Target, PilZ domain-containing protein: MAAPKKRETRKSMKQPAWITLEGGFAVRHCLVQDISTAGAKLTLQDAAALPATIRLAFARDARTGRLCQVVWRRGASVGVKFIGK

Starting antibody Fv, numbered sequentially along each chain: VH: EVQLVQSGAEVKKPGESLRISCKGSGYTFTLYFIEWVRQMPGKGLEWMGDIYPDLGVITYSPSFQGHVTISADKSISTAYLQWSSLKASDTAMYYCARNLNESNTTPAYWGQGTLVTVSS VL: DIVMTQTPLSLPVTPGEPASISCKSSQSLYFEYLGVNRLTWYLQKPGQSPQLLIYWASNRASGVPDRFSGSGSGTDFTLKISRVEAEDVGVYYCQNKLYNPKTFGQGTKLEIK

The two are predicted to dock like this:
């Protein structure tokens, strides 16, 4: 098992964002609590229903969203890492 | 049509509790931040914290963490700022503000302010 | 905490003359996921609530006269008034809107000479 990688320093922010699911038909509203170059912490309702791969956008017209992988879930919070465009 | 109406001026003594309010109208209250800003007499603006009512997410400035409570009642579109025990140094004008739109968190709509005077 | 440093703190200006206010942040305010600098300018006229002037460093808010302009990126920002009018008297604040706490600059008091 590899040693844990040192985490980047994350700065607290609160940014409304949108999660696109299932080919773009389902859009979920969330807050980005903090973000780094590697990933983000999100808060949303029904976090447990979120699929393992999502697209996270910072504008409602979310063509500019980033592909993310869900790496952990805890209550209403979800950790994601960026895996593409 | 977006309006933020704050509760009236307060005159208090040290050690008393206080809750002031900020009622939002003309928009969907839960989908926007309400933030609180303090201005001590003759001084500048200080960011105290905010709340996102839909998710109940609250952030405090470290300078105010543990000294005030931010909350909201979604059923009446109202945010609150509360002290359990006021100090003379809490004498200030308090503003609430709502962000410009759902994705732009810039405070664009401001309440009229609530003057709180705490004197012995 | 991001420290916001405004200069000057006091700015006496002759009516009709330009004015310039500097705001420097201790960290970059660039938000790459929207391609904007999260720096805000306000004016607080005497006895009034703050009013939004400029958002995202350079965007004028609705109803703000075009004699107001904002510029800069990263850590260095400037508010300019091309011709100061009597109604521009008040205190100007910059604010970090990227990271918590969303700190303000100290304010710049603009006065007519």
């Amino acid at each position: 098992m590899a040693a844990p990688k040192k985490r980047e320093t994350r700065k607290s922010m609160k940014q409304p964002a949108w999660i696109t699911l299932e080919g773009g038909f389902a859009v979920r509203h969330c807050l980005v609590q903090d973000i780094s170059t590697a990933g983000a912490k999100l808060t949303l309702q029904d976090a447990a229903a979120l699929p393992a791969t999502i697209r996270l956008a910072f504008a409602r017209d979310a063509r500019t969203g980033r592909l993310c992988q869900v790496v952990w879930r805890r209550g209403a919070s979800v950790g994601v890492k960026f895996i593409g465009k | 049509e977006v309006q933020l109406v704050q509760s009236g001026a307060e005159v208090k003594k040290p050690g008393e509790s206080l809750r002031i309010s900020c009622k939002g109208s003309g928009y969907t209250f839960t989908l926007y931040f309400i933030e609180w800003v303090r201005q001590m007499p003759g001084k500048g603006l200080e960011w105290m914290g905010d709340i996102y009512p839909d998710l109940g997410v609250i952030t405090y400035s470290p300078s105010f963490q543990g000294h005030v409570t931010i909350s909201a009642d979604k059923s009446i579109s109202t945010a609150y700022l509360q002290w359990s025990s006021l100090k003379a140094s809490d004498t200030a004008m308090y503003y609430c503000a709502r962000n410009l739109n759902e994705s732009n968190t810039t405070p664009a709509y401001w309440g009229q302010g609530t003057l709180v005077t705490v004197s012995s | 905490d991001i420290v916001m440093t405004q200069t000057p703190l006091s700015l006496p200006v002759t009516p009709g003359e330009p004015a310039s206010i500097s705001c420097k942040s201790s960290q970059s305010l660039y938000f790459e996921y929207l391609g904007v600098n999260r720096l805000t300018w306000y004016l607080q006229k005497p006895g009034q609530s703050p009013q939004l002037l400029i958002y995202w460093a350079s965007n004028r808010a609705s109803g703000v006269p075009d004699r107001f302009s904002g510029s800069g990126s990263g850590t260095d920002f400037t508010l300019k008034i091309s011709r100061v009018e009597a109604e521009d008297v008040g205190v100007y604040y910059c604010q970090n809107k990227l990271y918590n706490p969303k700190t303000f600059g100290q304010g710049t008091k603009l006065e007519i000479k």

Every structure and outcome here is a computed prediction, not a lab measurement.

## Candidate 1

Here's the takeaway for H:S103T: predicted binding holds steady. This CDR-H3 residue keeps its backbone hydrogen bond to Gln15 and its packing against Trp18, so the extra methyl seems to add little. (H: and L: mark the binder's heavy and light chains; unprefixed residues are the target's.) The starting sequence stays.

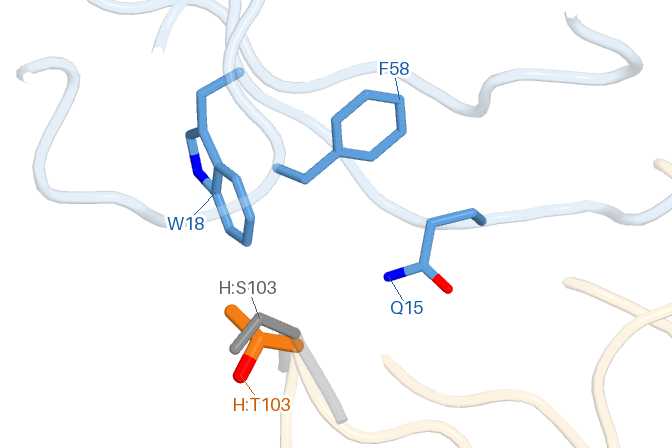
H:S103T near Gln15 and Trp18, with the old side chain gray, the new one orange and target residues blue. These views use one predicted model apiece and draw its polar contacts as dashes; a bond that most other predictions lack is treated as absent in the text.

## Candidate 2

After H:T105I/L:N100L, the binder is predicted to hold on more loosely than the best design so far. H:Ile105 rests on Pro16, as threonine does. In CDR-L3, L:Leu100 keeps the backbone pairing with Ser12 and touches Met13, but loses asparagine's additional hydrogen bond to Ser12. That loss is a plausible cause, though neither replacement is tested alone. Both are dropped.

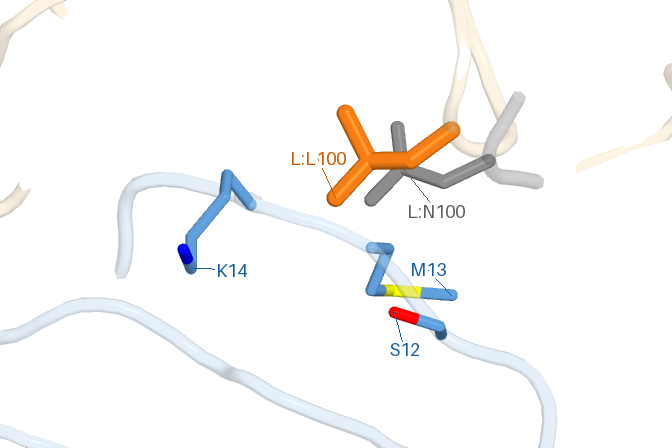
L:N100L beside Ser12, Met13 and Lys14.

## Candidate 3

The sequence containing H:T105E/L:Y33H is expected to bind more loosely and is set aside. H:Glu105 leaves Pro16. In CDR-L1, L:His33 still meets Ile35, Phe58 and Phe82, but trades tyrosine's hydrogen bond to the Ser36 backbone for one to Arg66. A smaller, more polar ring may suit this largely hydrophobic patch less well, or the glutamate may be responsible.

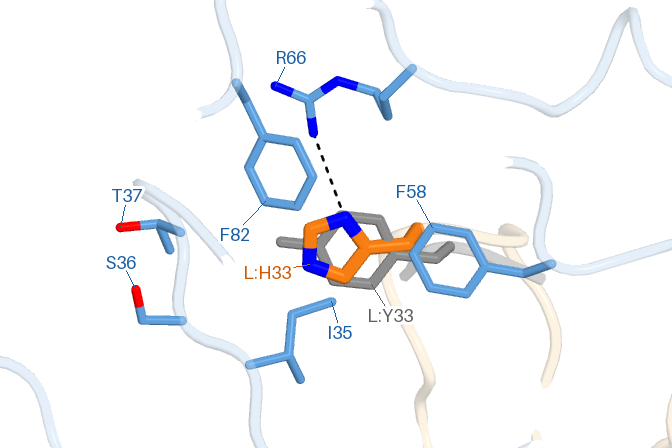
L:Y33H among Ile35, Ser36, Phe58, Arg66 and Phe82.

## Candidate 4

The predicted outcome of H:T105N/L:Y33F/L:V36I/L:R38Q is no real change in binding. L:Phe33 preserves the ring's packing without the Ser36 hydrogen bond. H:Asn105 trades Pro16 for a hydrogen bond to Gln15, which L:Gln38 also bonds, as arginine does. Position L:36 has no stable contact either way. Gains and losses may cancel, and the set is not kept.

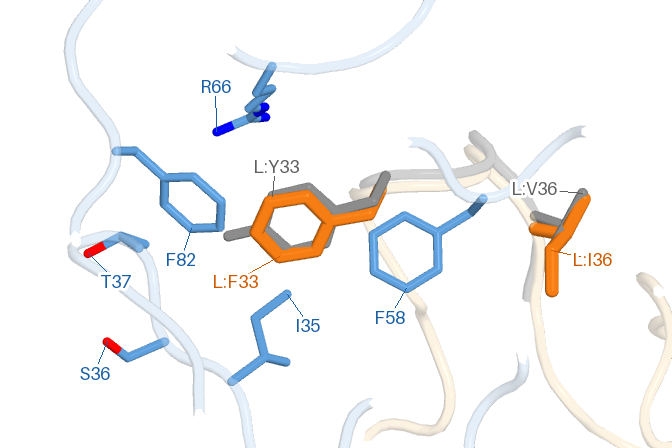
L:Y33F/L:V36I with Ile35, Phe58, Arg66 and Phe82.

## Candidate 5

For H:D54G, the takeaway is that modelled binding holds steady. This CDR-H2 position loses its backbone hydrogen bond to Gln45 and now only grazes that residue, suggesting the contact matters little. Aspartate stays.

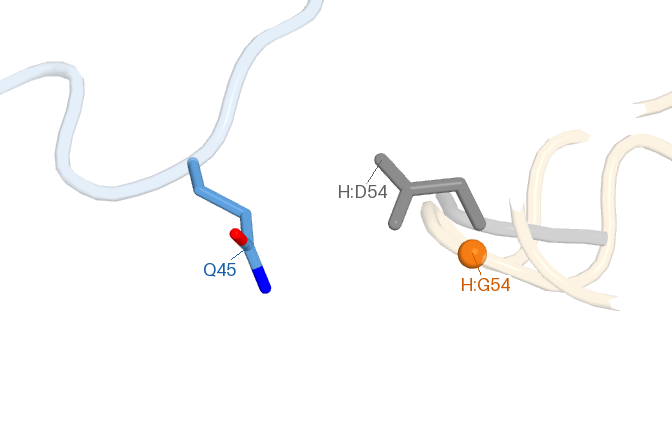
H:D54G next to Gln45.

## Candidate 6

After H:F33L/H:E102D/H:T105N/L:Y33F, the binder is predicted to grip more tightly, making this the best design so far.

The contacts don't explain the gain. In CDR-H1, H:Leu33 keeps Pro16 but gives up Lys14 and Leu31. H:Asp102 touches Ala59 in place of glutamate's Trp18 packing and Arg60 salt bridge, and H:Asn105 leaves Pro16. L:Phe33 retains its hydrophobic patch, while nearby L:Phe31 now reaches Ile35. No single replacement can take the credit.

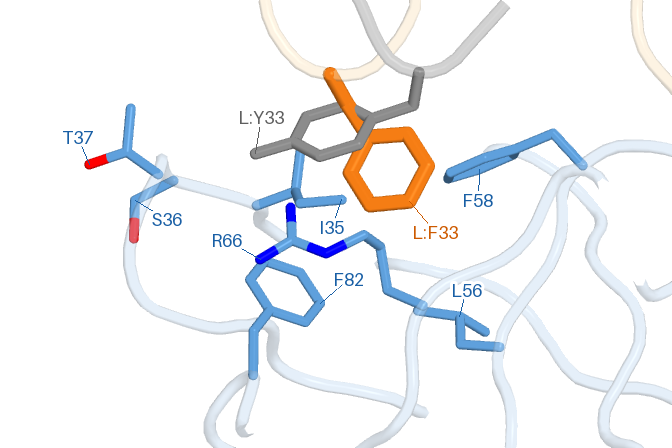
L:Y33F among Ile35, Phe58, Arg66 and Phe82.

## Candidate 7

The sequence containing L:Y99W is computed to bind more tightly and is carried forward. Tyrosine at this CDR-L3 position lies against Lys11, whereas tryptophan packs with Met13 and Ile35. The larger ring probably helps by covering these nonpolar side chains, and here the gain belongs to a single replacement.

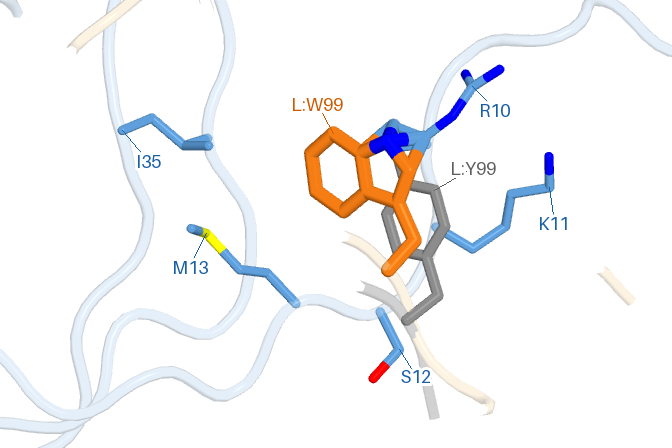
L:Y99W near Lys11, Met13 and Ile35.

## Candidate 8

The outcome of H:L33T/H:L55Y is a predicted loss of binding, so both are discarded. H:Thr33 still touches Pro16. H:Tyr55 keeps leucine's contacts with Thr43, Leu44 and Gln45 and adds a hydrogen bond to the Gln45 backbone, while H:Asp54 shifts its bonding from Gln45 to His29. The contacts offer no clear cause, but an added hydrogen bond evidently doesn't guarantee a gain.

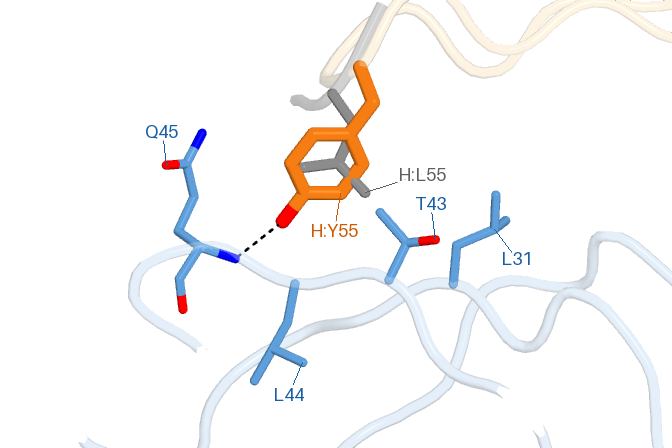
H:L55Y beside Thr43, Leu44 and Gln45.

## Candidate 9

Here's the takeaway for L:R38Q/L:K102D: predicted binding improves, and both replacements are kept. L:Arg38 only brushes Gln15 by this stage, whereas L:Gln38 hydrogen-bonds to it. L:Lys102 skims Met13 and Gln15, and L:Asp102 makes no lasting contact. Elsewhere, H:Asp50 gains a salt bridge to Lys14.

Removing positive charge near the target's Lys11 and Lys14 may help. L:R38Q also appears in candidate 4 without a net gain, so its own share is uncertain.

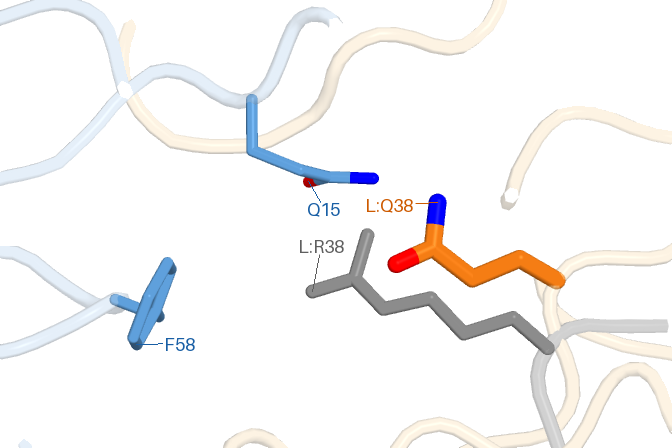
L:R38Q with Gln15 and Phe58.

## Candidate 10

After H:I58W/H:S103G/L:Q38Y/L:N100T, the binder is predicted to hold on far more loosely than the best design so far, which stands.

H:Trp58 loses isoleucine's faint contact with Lys14, and H:Gly103 swaps serine's hydrogen bond to Trp18 for a backbone bond to Gln15. L:Tyr38 still bonds Gln15 while adding bulk against it and Met13. L:Thr100 stays bonded to Ser12 but loses Met13, and L:Gln27 releases Lys11. Disturbing the fit along Lys11 to Gln15 may account for the large drop, but no one replacement is isolated.

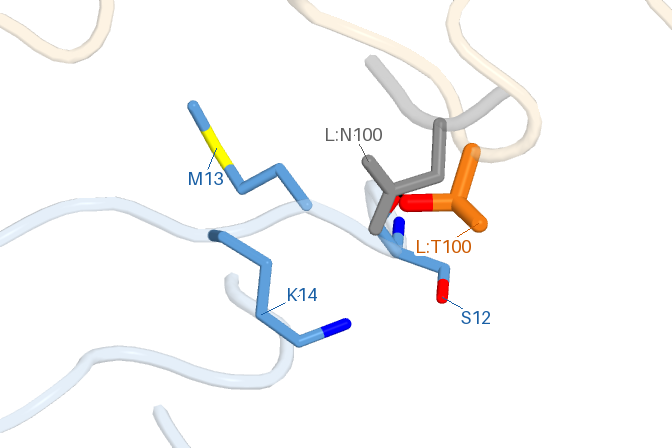
L:N100T beside Ser12, Met13 and Lys14.

## Candidate 11

The sequence containing H:G56S is expected to bind with unchanged tightness. Neither residue engages the target from this spot in CDR-H2, which probably explains the tie. Glycine stays.

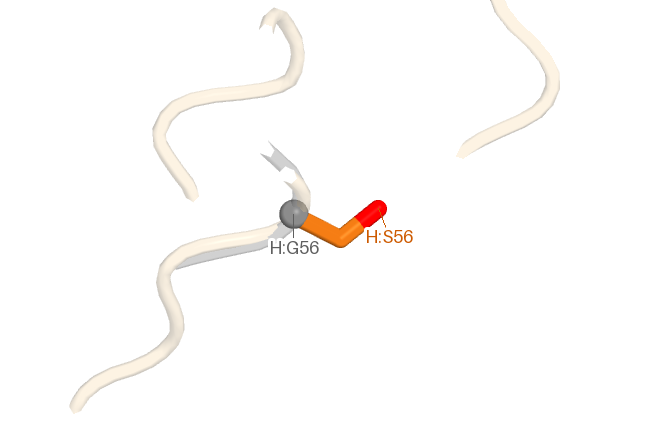
H:G56S, with no target residue close enough to be drawn.

## Candidate 12

The outcome of H:L31S/H:D102V/L:Q27Y/L:L34V is a loss of modelled binding, and none is kept. In the best design so far, H:Asp102 now forms a salt bridge with Arg60 and a backbone hydrogen bond to His29. Valine retains only the Trp18 packing. L:Tyr27 leans on Lys11 without glutamine's hydrogen bond, L:Val34 still meets Phe58, and H:Ser31 loses a glancing contact with His29. The missing polar interactions are the likeliest cause.

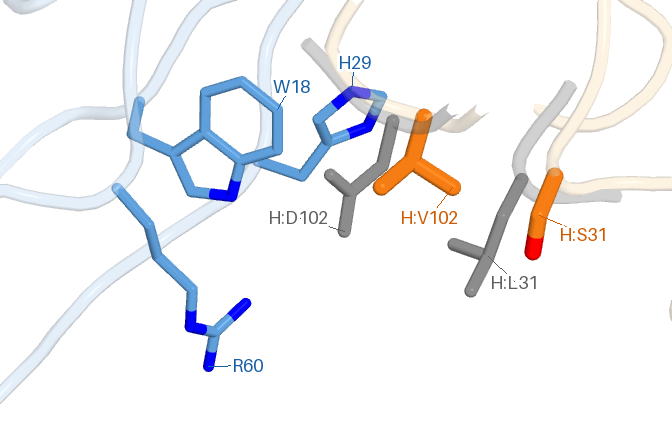
H:D102V/H:L31S with Trp18, His29 and Arg60.

## Candidate 13

The takeaway for H:D50S is that predicted binding holds steady. Serine still touches Lys14 but cannot form the salt bridge, and H:Thr59 loses its hydrogen bond to that lysine. New packing by H:Trp47 on Lys14 and H:Val57 on Thr43 may compensate. Aspartate stays, though it looks dispensable.

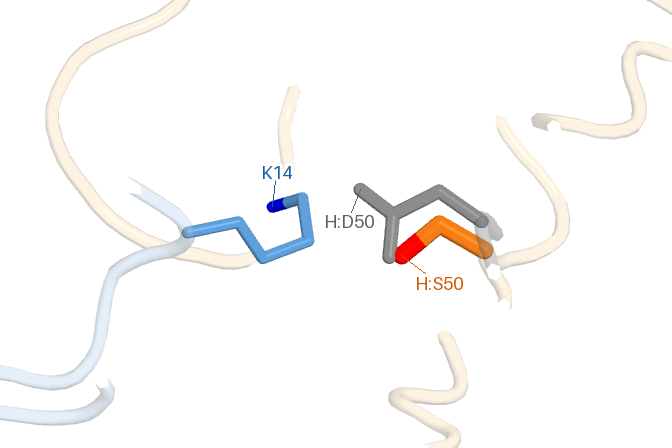
H:D50S next to Lys14.

## Candidate 14

After H:Y52L, the binder is expected to hold on about as tightly as the best design so far. Leucine gives up tyrosine's hydrogen bond and packing with His29 but keeps Leu31, and L:Glu32 gains a salt bridge to Arg66. Nonpolar contact with Leu31 may be enough at this CDR-H2 position. Tyrosine is retained.

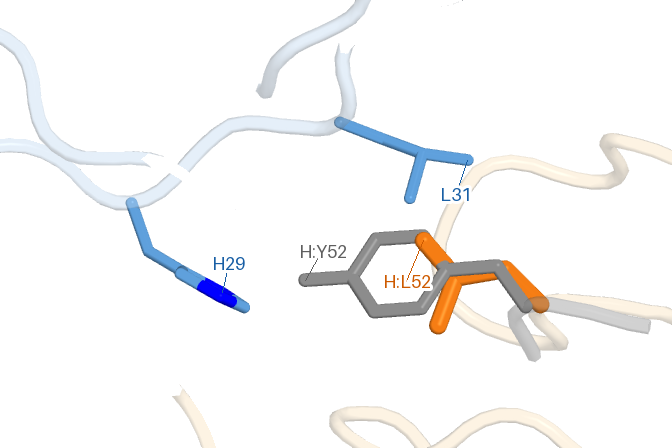
H:Y52L beside His29 and Leu31.

## Candidate 15

The sequence containing H:L33I/H:Y52S/L:F33H/L:L98E is predicted to bind more loosely and is dropped. H:Ser52 loses His29 and hardly reaches Leu31, while H:Ile33 keeps leucine's contact with Lys14. L:His33 meets the same neighbors as phenylalanine with a more polar ring. L:Glu98, replacing a leucine at the fringe of the interface, forms a salt bridge with Lys11, but L:Gln27 loses its bond there. Poorer nonpolar packing at H:52 and L:33 would fit the earlier candidates, though it remains an inference.

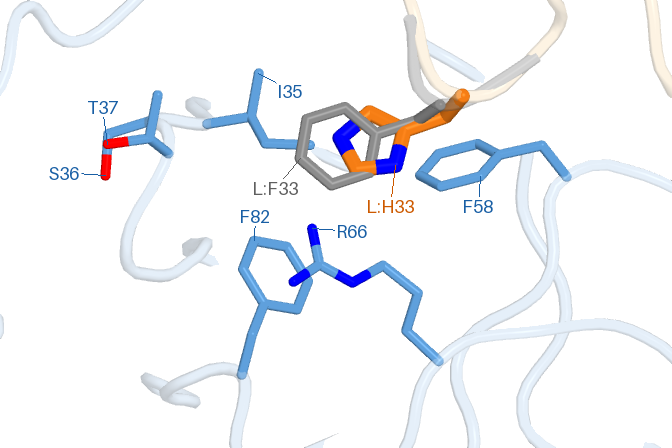
L:F33H among Ile35, Phe58, Arg66 and Phe82.

## Candidate 16

The computed outcome of H:D50S/H:L55M is no real change in binding, so neither is adopted. H:Met55 keeps Thr43, Leu44 and Gln45 and extends to Ala76. H:Ser50 again gives up the salt bridge to Lys14, which now pairs with L:Asp102 and hydrogen-bonds to L:Asn100. That lysine seems able to switch partners at little cost.

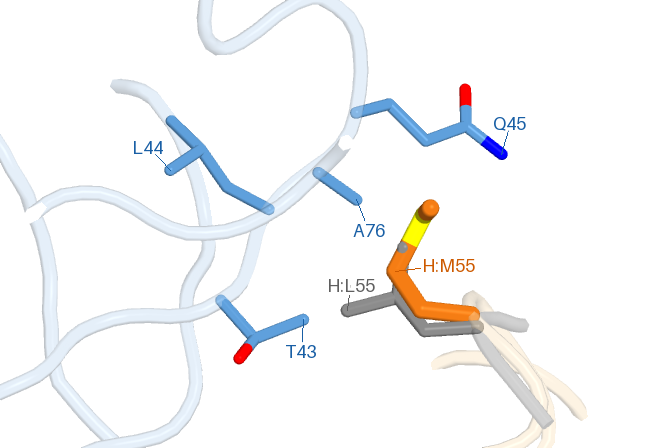
H:L55M with Thr43, Leu44, Gln45 and Ala76.

## The final design

The best overall is candidate 9, carrying H:F33L/H:E102D/H:T105N/L:Y33F/L:R38Q/L:Y99W/L:K102D. It is predicted to bind far more tightly than the start, with a confidently modelled interface.

Final sequence: VH: EVQLVQSGAEVKKPGESLRISCKGSGYTFTLYLIEWVRQMPGKGLEWMGDIYPDLGVITYSPSFQGHVTISADKSISTAYLQWSSLKASDTAMYYCARNLNDSNNTPAYWGQGTLVTVSS VL: DIVMTQTPLSLPVTPGEPASISCKSSQSLYFEFLGVNQLTWYLQKPGQSPQLLIYWASNRASGVPDRFSGSGSGTDFTLKISRVEAEDVGVYYCQNKLWNPDTFGQGTKLEIK

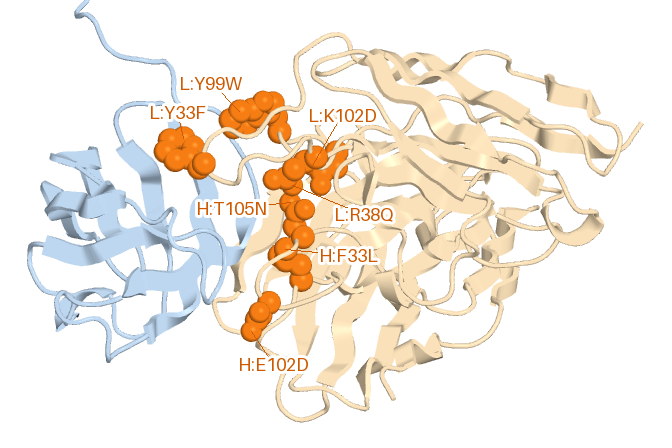
The whole final complex, with the target pale blue, the binder pale orange and side chains that differ from the start as orange spheres.

## What this target wants

The predictions favor aromatic side chains over the surface formed by Met13, Ile35, Phe58 and Phe82. Tryptophan at L:99 has the most direct support, with phenylalanines at L:31 and L:33 covering the rest. On the heavy chain, they favor nonpolar bulk against Leu31 (tyrosine or leucine at H:52) and leucine or methionine at H:55, by Thr43 to Gln45.

Around that packing, the best model uses polar partners: L:Gln27 for Lys11, L:Asn100 for Ser12, L:Gln38 for Gln15, H:Ser103 for Trp18 and H:Asp102 for Arg60. Removing the positive charges at L:38 and L:102 together is also favored, while H:50, H:54 and H:56 tolerate the replacements tried.

The changes to avoid are histidine at L:33, serine at H:52, tyrosine at H:55 or L:38, valine at H:102 and loss of the asparagine at L:100. Each appears only alongside other replacements, so treat these as cautions about predicted binding.